# Mutating a nanobody against an ArsR family regulator

The target is an ArsR family transcriptional regulator from a Candidatus Bathyarchaeota archaeon.

Target sequence: MNRLDRISKESDFYLLLTLSRGADTRKRILEALLSEAKNRSQIAKELNLNWRTVNRHLQILAEENMVKRSGFGQRTFYKLTPTGEEVIEISAKK

Starting nanobody, numbered sequentially along its chain: QVQLQESGGGLVQAGGSLRLSCAASGGNFSLALMGWFRQAPGKEREFVAASNLFEGSTYYADSVRGRFTISRDNAKNTVYLEMNSLKPEDTAVYYCAAAVLGTSGPGDPSAYNFWGQGTQVTVSS

Modelled complex:
């Protein structure tokens, strides 16, 4: 394998690795919600993520009906939907 | 249970075009990652292209970049592969694949939770 081929394959690998990071974060958020409903600050603290990152992924998960926003104002929390529970089960399989 | 159904395969002359479709049914959720792999006789299965709905991104193997285009119709849970400038080397069984979260990279077959049965594409000289 020449240098140009090696660079191309390494670029694809880093691209693939980078793209899996968002999915890992969403998986971790769903897993954090298995035990109980949580607000964004609790999720951010437990996962050691900044608040904006957590909020962005929660929006994606809510749009896809994997989590449900409940509560009111500053008492907003998130919980798994039945769909979110199913997705975790599927993603845990080999 | 999610099922993937490919369509659009067939016989085509070199230089021609084909469009593959893959429809997902049976789940109450969107699929984060949908894509295509292919396997020619006597060769290992290889990644072709994928679309990540949640990231809004597309990915192509180097061998098809610029010739193939992947797209999605999220309302129908359907992914398409537009194949142009086809070569005899593109002859293979094309498999649709999907992942609920896509936690591994799109070129990794283990990232995918569901697979179609495949559709034959044959490119003649």
């Amino acid at each position: 394998m020449n240098r140009l081929d090696r660079i191309s394959k390494e670029s694809d690998f880093y691209l693939l690795l980078t793209l899996s990071r968002g999915a890992d974060t969403r998986k971790r958020i769903l897993e954090a919600l298995l035990s109980e409903a949580k607000n964004r600050s609790q999720i951010a603290k437990e996962l050691n993520l900044n608040w904006r990152t957590v909020n962005r992924h929660l929006q994606i998960l809510a749009e896809e009906n994997m989590v449900k926003r409940s509560g009111f104002g500053q008492r907003t929390f998130y919980k798994l939907t039945p769909t979110g529970e199913e997705v975790i089960e599927i993603s845990a399989k080999k | 249970q999610v099922q993937l159904q490919e369509s659009g395969g067939g016989l085509v002359q070199a230089g021609g075009s084909l469009r593959l479709s893959c429809a997902a049914s049976g789940g109450n959720f969107s699929l984060a990652l949908m894509g295509w792999f292919r396997q020619a006789p006597g060769k290992e299965r290889e990644f072709v292209a994928a679309s990540n709905l949640f990231e809004g991104s597309t990915y192509y193997a180097d061998s098809v970049r610029g010739r193939f285009t992947i797209s999605r119709d999220n309302a129908k849970n359907t992914v398409y592969l537009e194949m142009n400038s086809l070569k005899p080397e593109d002859t293979a069984v094309y498999y649709c694949a999907a992942a609920v979260l896509g936690t591994s990279g799109p070129g990794d077959p283990s990232a995918y939770n569901f697979w179609g049965q495949g559709t034959q594409v044959t490119v003649s000289s």

Nothing here is measured in a laboratory: structures and outcomes alike are computed predictions.

## Phenylalanine in place of Leu101

Leu101, in the binder's CDR3 loop, rests against the target's Lys27, Leu30 and Val87. What phenylalanine produces here is weaker predicted binding. The mutant has no reliable placement on the target, perhaps because a rigid ring fits poorly where leucine sits. The starting design remains the running best.

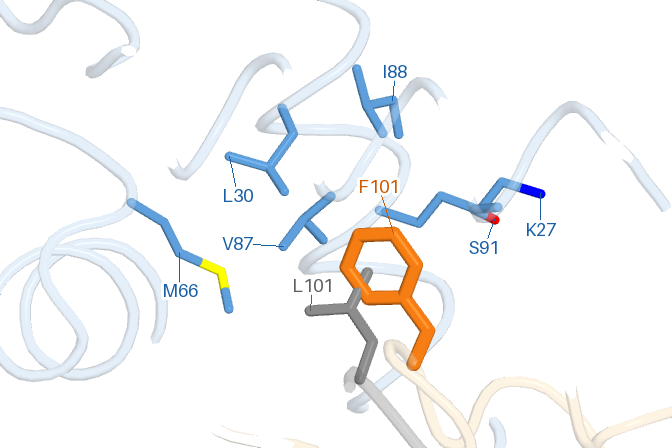
Phenylalanine (orange) in place of Leu101 (gray), with target residues in blue, including Lys27, Leu30 and Val87. Dashes in these pictures mark polar contacts in a single prediction; the text follows the consensus of the predictions, so the two can differ.

## Serine in place of Gly105

Gly105 in CDR3 only grazes the target's Leu16. With serine, the binder is predicted to hold the target about as firmly. Serine finds no lasting partner. Elsewhere, binder Leu101 gains target Met66 while binder Thr103 loses target Ala23 and Lys27, changes that may offset each other. Glycine stays.

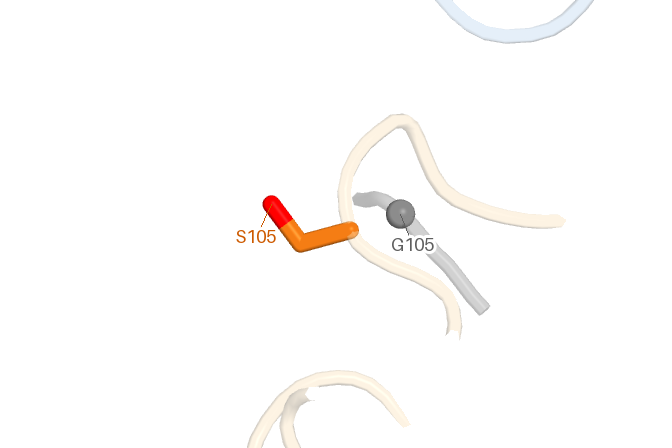
Serine in place of Gly105, with the old binder laid onto the new pose and no target residue close enough to draw.

## Glutamate in place of Phe114

Phe114 in CDR3 leans on the target's Ile90. Judged against the running best, the glutamate mutant's predicted hold is looser. Its position is uncertain, but a carboxylate is probably a poor partner for isoleucine's hydrocarbon side chain. Phenylalanine is kept.

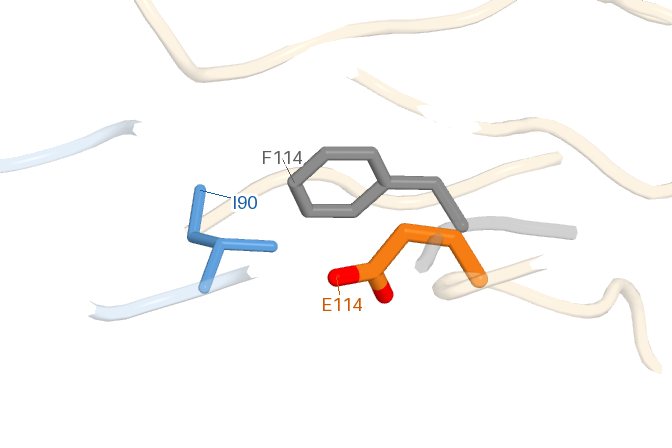
Glutamate in place of Phe114, with target Ile90.

## Histidine in place of Phe29

Phe29 in CDR1 lies along a target helix, touching Thr83, Glu86 and Ile90. Histidine is estimated to boost binding. It keeps Glu86 and Ile90 and trades Thr83 for Val87, while binder Ser30 settles against target Glu64 and binder Leu101 loses target Leu30. A smaller, polar ring may better suit a surface that mixes acidic and nonpolar groups. This mutant becomes the running best.

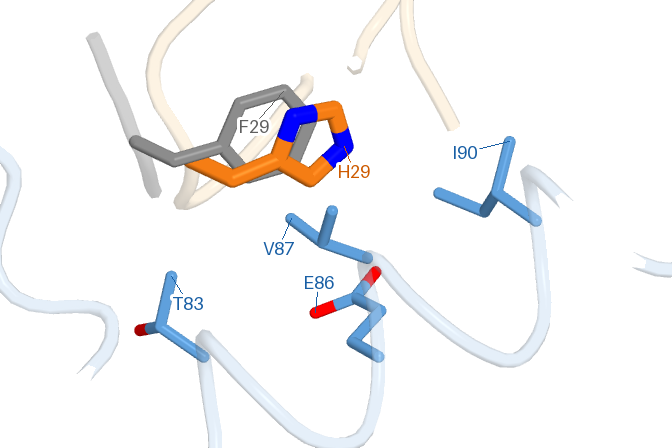
Histidine in place of Phe29, with target Thr83, Glu86, Val87 and Ile90.

## Phenylalanine in place of Leu101, alongside His29

The binder's Leu101 now touches target Lys27 and Val87. Introduced into this running best, phenylalanine produces a large loss in predicted binding. No dependable complex emerges, suggesting that His29 does nothing to accommodate the ring. Leucine stays.

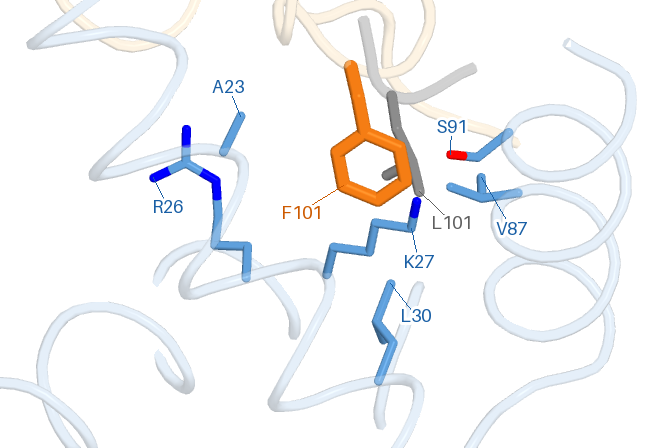
Phenylalanine in place of Leu101, with target residues including Ala23, Lys27, Leu30 and Val87.

## Isoleucine in place of Leu101

Isoleucine offers target Lys27 and Val87 the same volume as leucine, branched closer to the backbone. What it produces is much weaker predicted binding, and it is dropped. The binding arrangement is unresolved, but shape apparently matters beyond size and hydrophobicity.

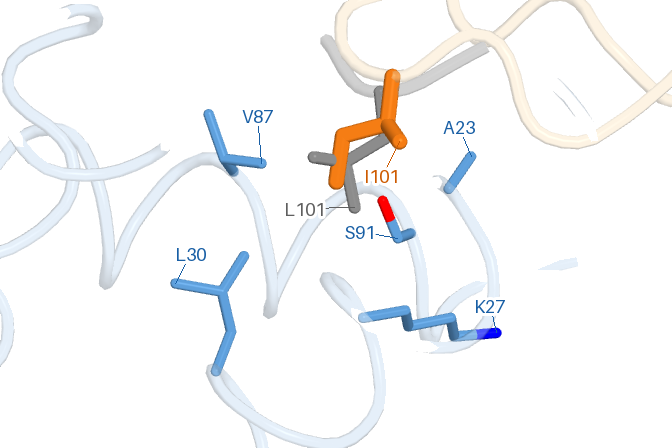
Isoleucine in place of Leu101, with target Ala23, Lys27, Leu30, Val87 and Ser91.

## Alanine in place of Leu101

Alanine cuts the side chain that reaches target Lys27 and Val87 down to a methyl group. With it, the binder is expected to hold the target far less firmly. The mutant cannot be placed with confidence, plausibly because a methyl cannot span the gap leucine fills. It is set aside.

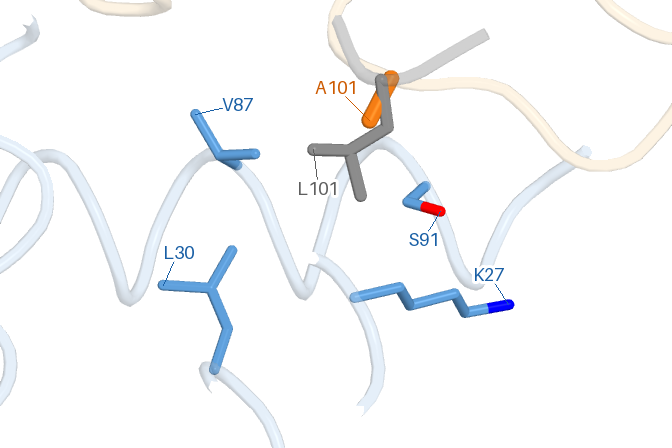
Alanine in place of Leu101, laid onto the earlier pose, with target Lys27, Leu30, Val87 and Ser91.

## Tyrosine in place of Leu101

Tyrosine brings a ring and a hydroxyl to leucine's site beside target Lys27 and Val87. Against the running best, this mutant's modelled hold is far looser. Its contacts are uncertain, but together the substitutions suggest a site matched to leucine's length and branching. Leu101 is retained.

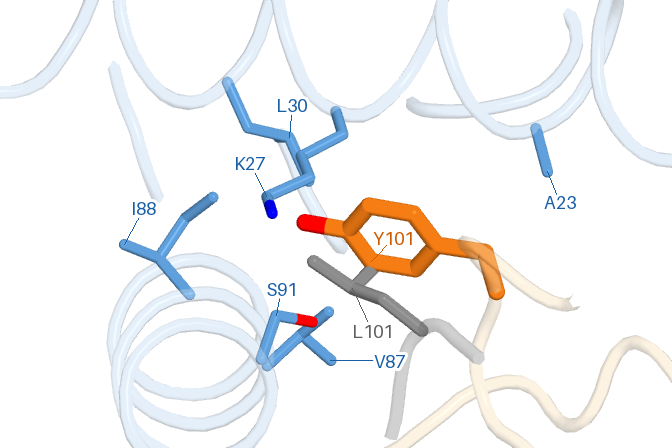
Tyrosine in place of Leu101, with target residues including Lys27, Leu30, Val87 and Ile88.

## Glutamine in place of Ala111

Ala111 in CDR3 makes no persistent contact with the target. Glutamine is estimated to diminish binding, so alanine stays. The new side chain has no regular partner either, and the contacts do not explain the loss.

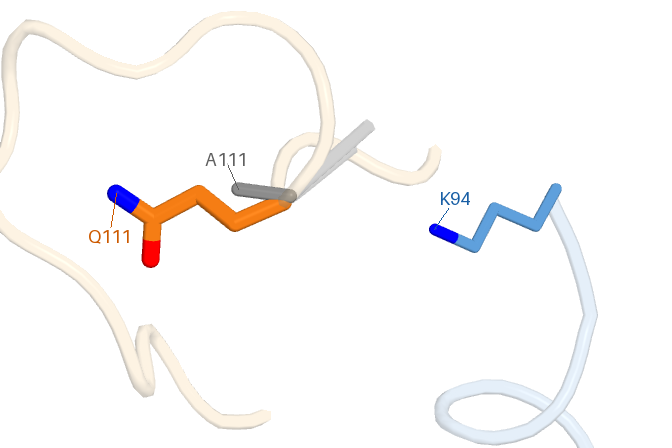
Glutamine in place of Ala111, with target Lys94.

## Phenylalanine in place of Val100

Val100 in CDR3 nestles against Val87, Ile90 and Ser91, on neighbouring turns of a target helix. Introduced into the running best, phenylalanine produces a large predicted loss in binding. No trustworthy arrangement is found, and the ring may be too bulky for this close approach. Valine remains.

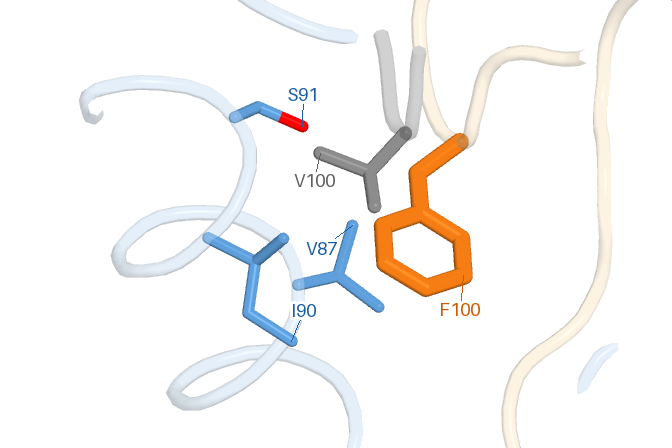
Phenylalanine in place of Val100, with target Val87, Ile90 and Ser91.

## Leucine in place of Asn113

Asn113 in CDR3 touches the target's Ile90. What leucine produces is much weaker predicted binding, and it is not adopted. The complex is too uncertain to read contacts from. Although leucine looks a natural partner for isoleucine, asparagine's amide may help shape the loop.

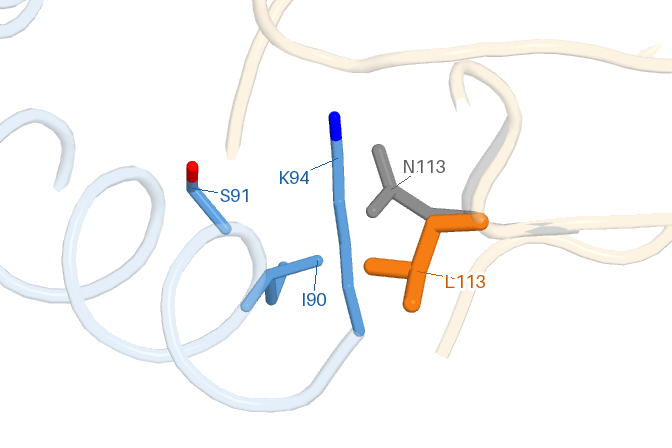
Leucine in place of Asn113, laid onto the earlier pose, with target Ile90, Ser91 and Lys94.

## Tyrosine in place of Ser110

Ser110 in CDR3 just brushes the target's Lys94. With tyrosine, the binder is predicted to hold the target far less firmly, so serine stays. The mutant has no well-defined placement. So marginal a contact hardly explains this, though a bulky ring might disturb the loop's conformation.

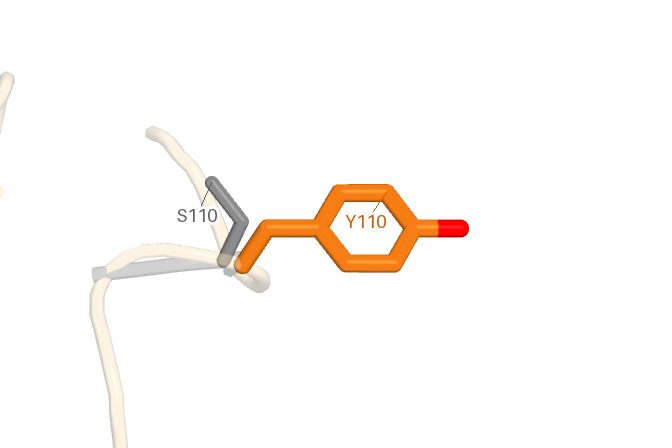
Tyrosine in place of Ser110, laid onto the earlier pose, with no target residue close enough to draw.

## Alanine in place of Asn52

Asn52 in CDR2 makes only glancing contact with the target's Leu19. Judged against the running best, the alanine mutant's predicted hold is firmer. Ala52 sits against Leu19, although binder Phe54 loses target Met66. A methyl probably suits leucine better than an amide, which must shed water to pack there. Ala52 joins His29 in the running best.

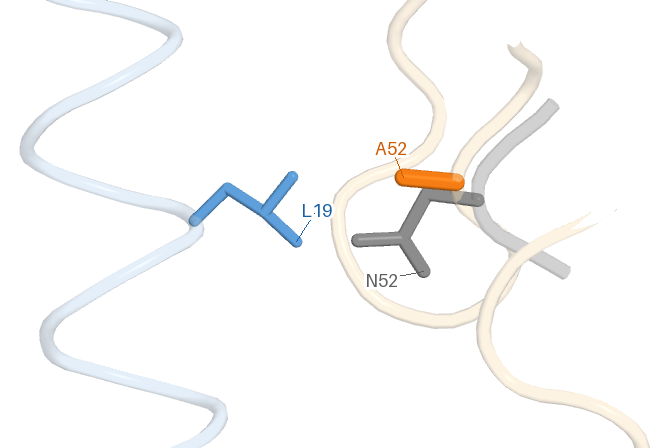
Alanine in place of Asn52, with target Leu19.

## Leucine in place of Phe54

Phe54 in CDR2 spans the target's Arg26, Ile60 and Glu64. Leucine is estimated to diminish binding greatly. It keeps only Glu64, and a new salt bridge from binder Asp62 to target Lys9 does not make up the difference. The broad ring seems necessary to reach Arg26 and Ile60, and it is kept.

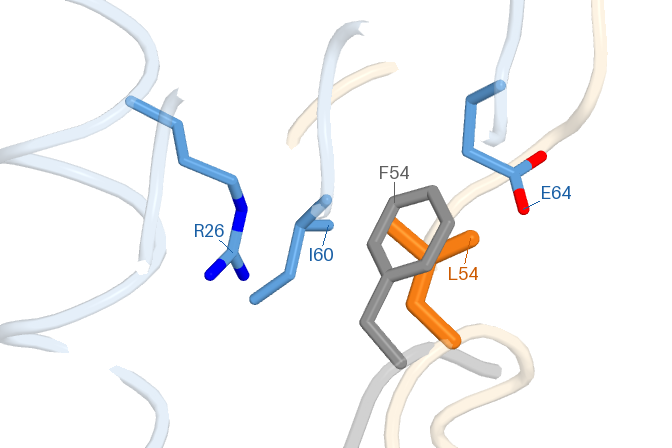
Leucine in place of Phe54, with target Arg26, Ile60 and Glu64.

## Valine in place of Pro106

Pro106 in CDR3 rests on the target's Leu16 and Leu19. Introduced into the running best, valine produces a loss in predicted binding. The binder shifts, and Val106 meets target Leu15 and Thr18 through packing and backbone-to-backbone hydrogen bonds. Binder Leu101 regains target Leu30, but binder Ala52 and Glu55 lose target Leu19, and binder Tyr59 loses target Leu16. Proline, which stays, may hold the loop in a shape that lets CDR2 seat against these leucines.

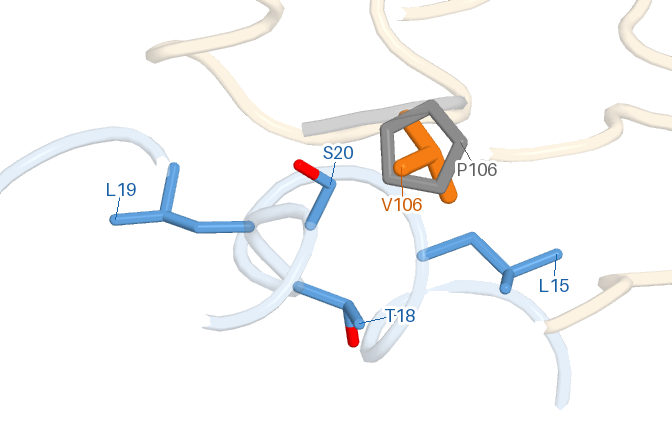
Valine in place of Pro106, with the old binder laid onto the new pose beside target Leu15, Thr18, Leu19 and Ser20.

## Leucine in place of Ser30

Ser30 in CDR1 lies against the target's Glu64 and hydrogen-bonds to it. What leucine produces is far weaker predicted binding. No convincing complex results, possibly because leucine removes the hydroxyl and crowds a charged group with hydrocarbon. Serine is retained.

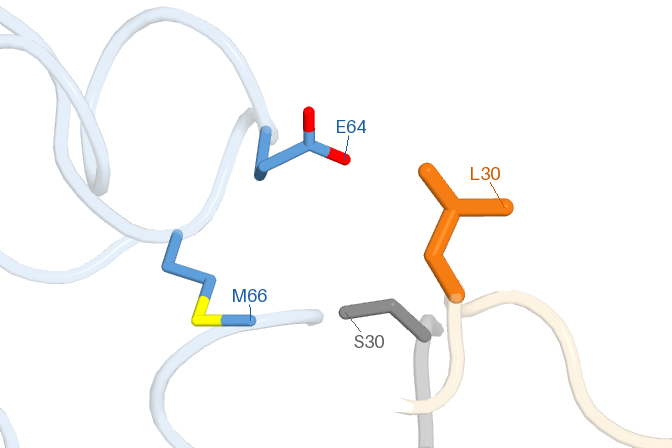
Leucine in place of Ser30, with target Glu64 and Met66.

## Tyrosine in place of Phe54

Tyrosine adds a hydroxyl to the ring that touches target Arg26, Ile60 and Glu64. With it, the binder is expected to hold the target less firmly. The same partners remain, so contacts alone do not explain the loss, though partly burying the hydroxyl may carry a cost. Phenylalanine stays.

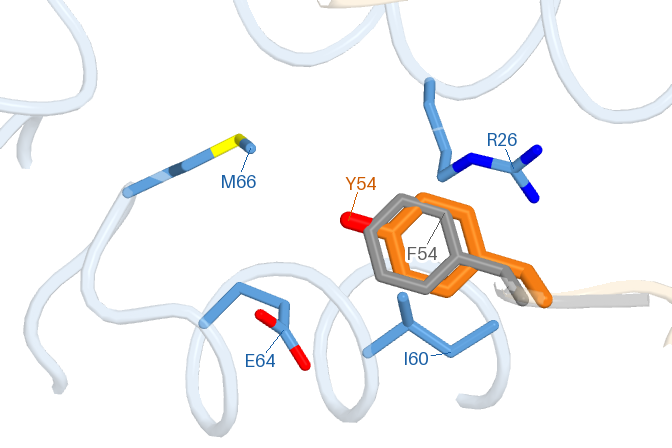
Tyrosine in place of Phe54, with target Arg26, Ile60 and Glu64.

## Isoleucine in place of Tyr59

Tyr59 in CDR2 covers the target's Leu15, Leu16 and Leu19 and hydrogen-bonds to the Leu15 backbone. Compared with the running best, the isoleucine mutant's modelled hold is firmer. Ile59 touches only Leu19, so added contacts cannot account for the gain. A compact aliphatic group may simply fit this leucine patch more comfortably. The mutation is carried forward.

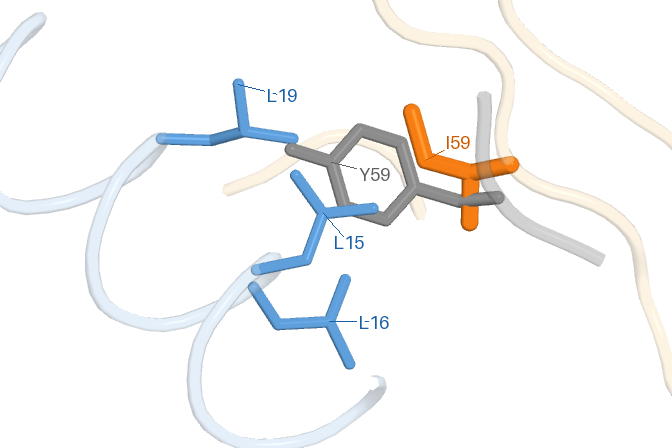
Isoleucine in place of Tyr59, with target Leu15, Leu16 and Leu19.

## Arginine in place of Met34

Met34 in CDR1 has no sustained contact with the target. Arginine is estimated to leave binding essentially unchanged, probably because it too stays out of the interface. The running best keeps methionine.

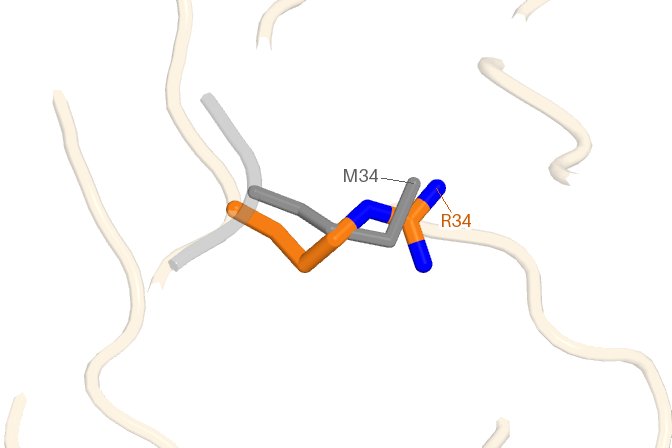
Arginine in place of Met34, with no target residue close enough to draw.

## The resulting design

The best design overall carries histidine in place of Phe29, alanine in place of Asn52 and isoleucine in place of Tyr59. Its predicted binding is far better than the starting design's, and its interface is modelled with confidence.

Final sequence: QVQLQESGGGLVQAGGSLRLSCAASGGNHSLALMGWFRQAPGKEREFVAASALFEGSTIYADSVRGRFTISRDNAKNTVYLEMNSLKPEDTAVYYCAAAVLGTSGPGDPSAYNFWGQGTQVTVSS

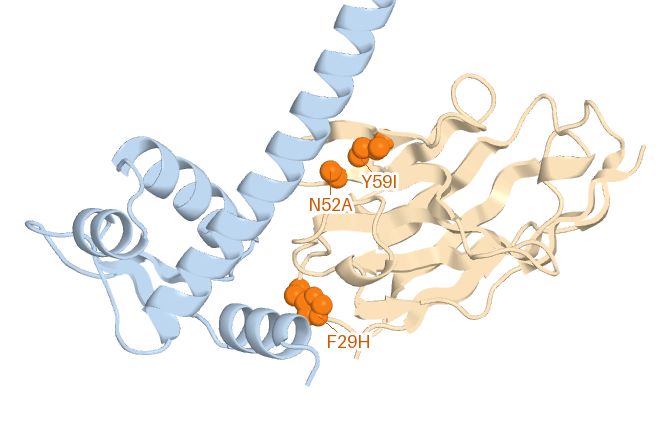
The whole final complex, with the target pale blue, the binder pale orange, and the His29, Ala52 and Ile59 side chains as orange spheres.

## What this target wants from a binder

The predictions favor closely fitted side chains across a largely helical surface. Around target Val87, Ile90 and Ser91, they favor the binder's compact Val100, polar Asn113 and nonpolar Phe114, with His29 beside target Glu86. Binder Leu101 links this helix to target Lys27, and is preferred over aromatic, shorter or differently branched replacements.

Around target Arg26, Ile60 and Glu64, they favor a plain aromatic ring at binder position 54 and a small hydrogen-bonding residue at position 30. Binder Glu55 forms a salt bridge with target Arg26, as does framework Arg65 with target Asp12, though no mutant tests either.

At target Leu19 and its neighbouring leucines, they favor modest nonpolar side chains: the binder's Ala52, Ile59 and Pro106.

The predictions argue against added bulk at binder positions 100, 110 and 111, leucine at 30, 54 or 113, and a negative charge at 114. They also caution against judging a mutation by its hydrogen bonds alone: Val106 gains them and lowers predicted binding, while Ile59 gives up such bonding and raises it.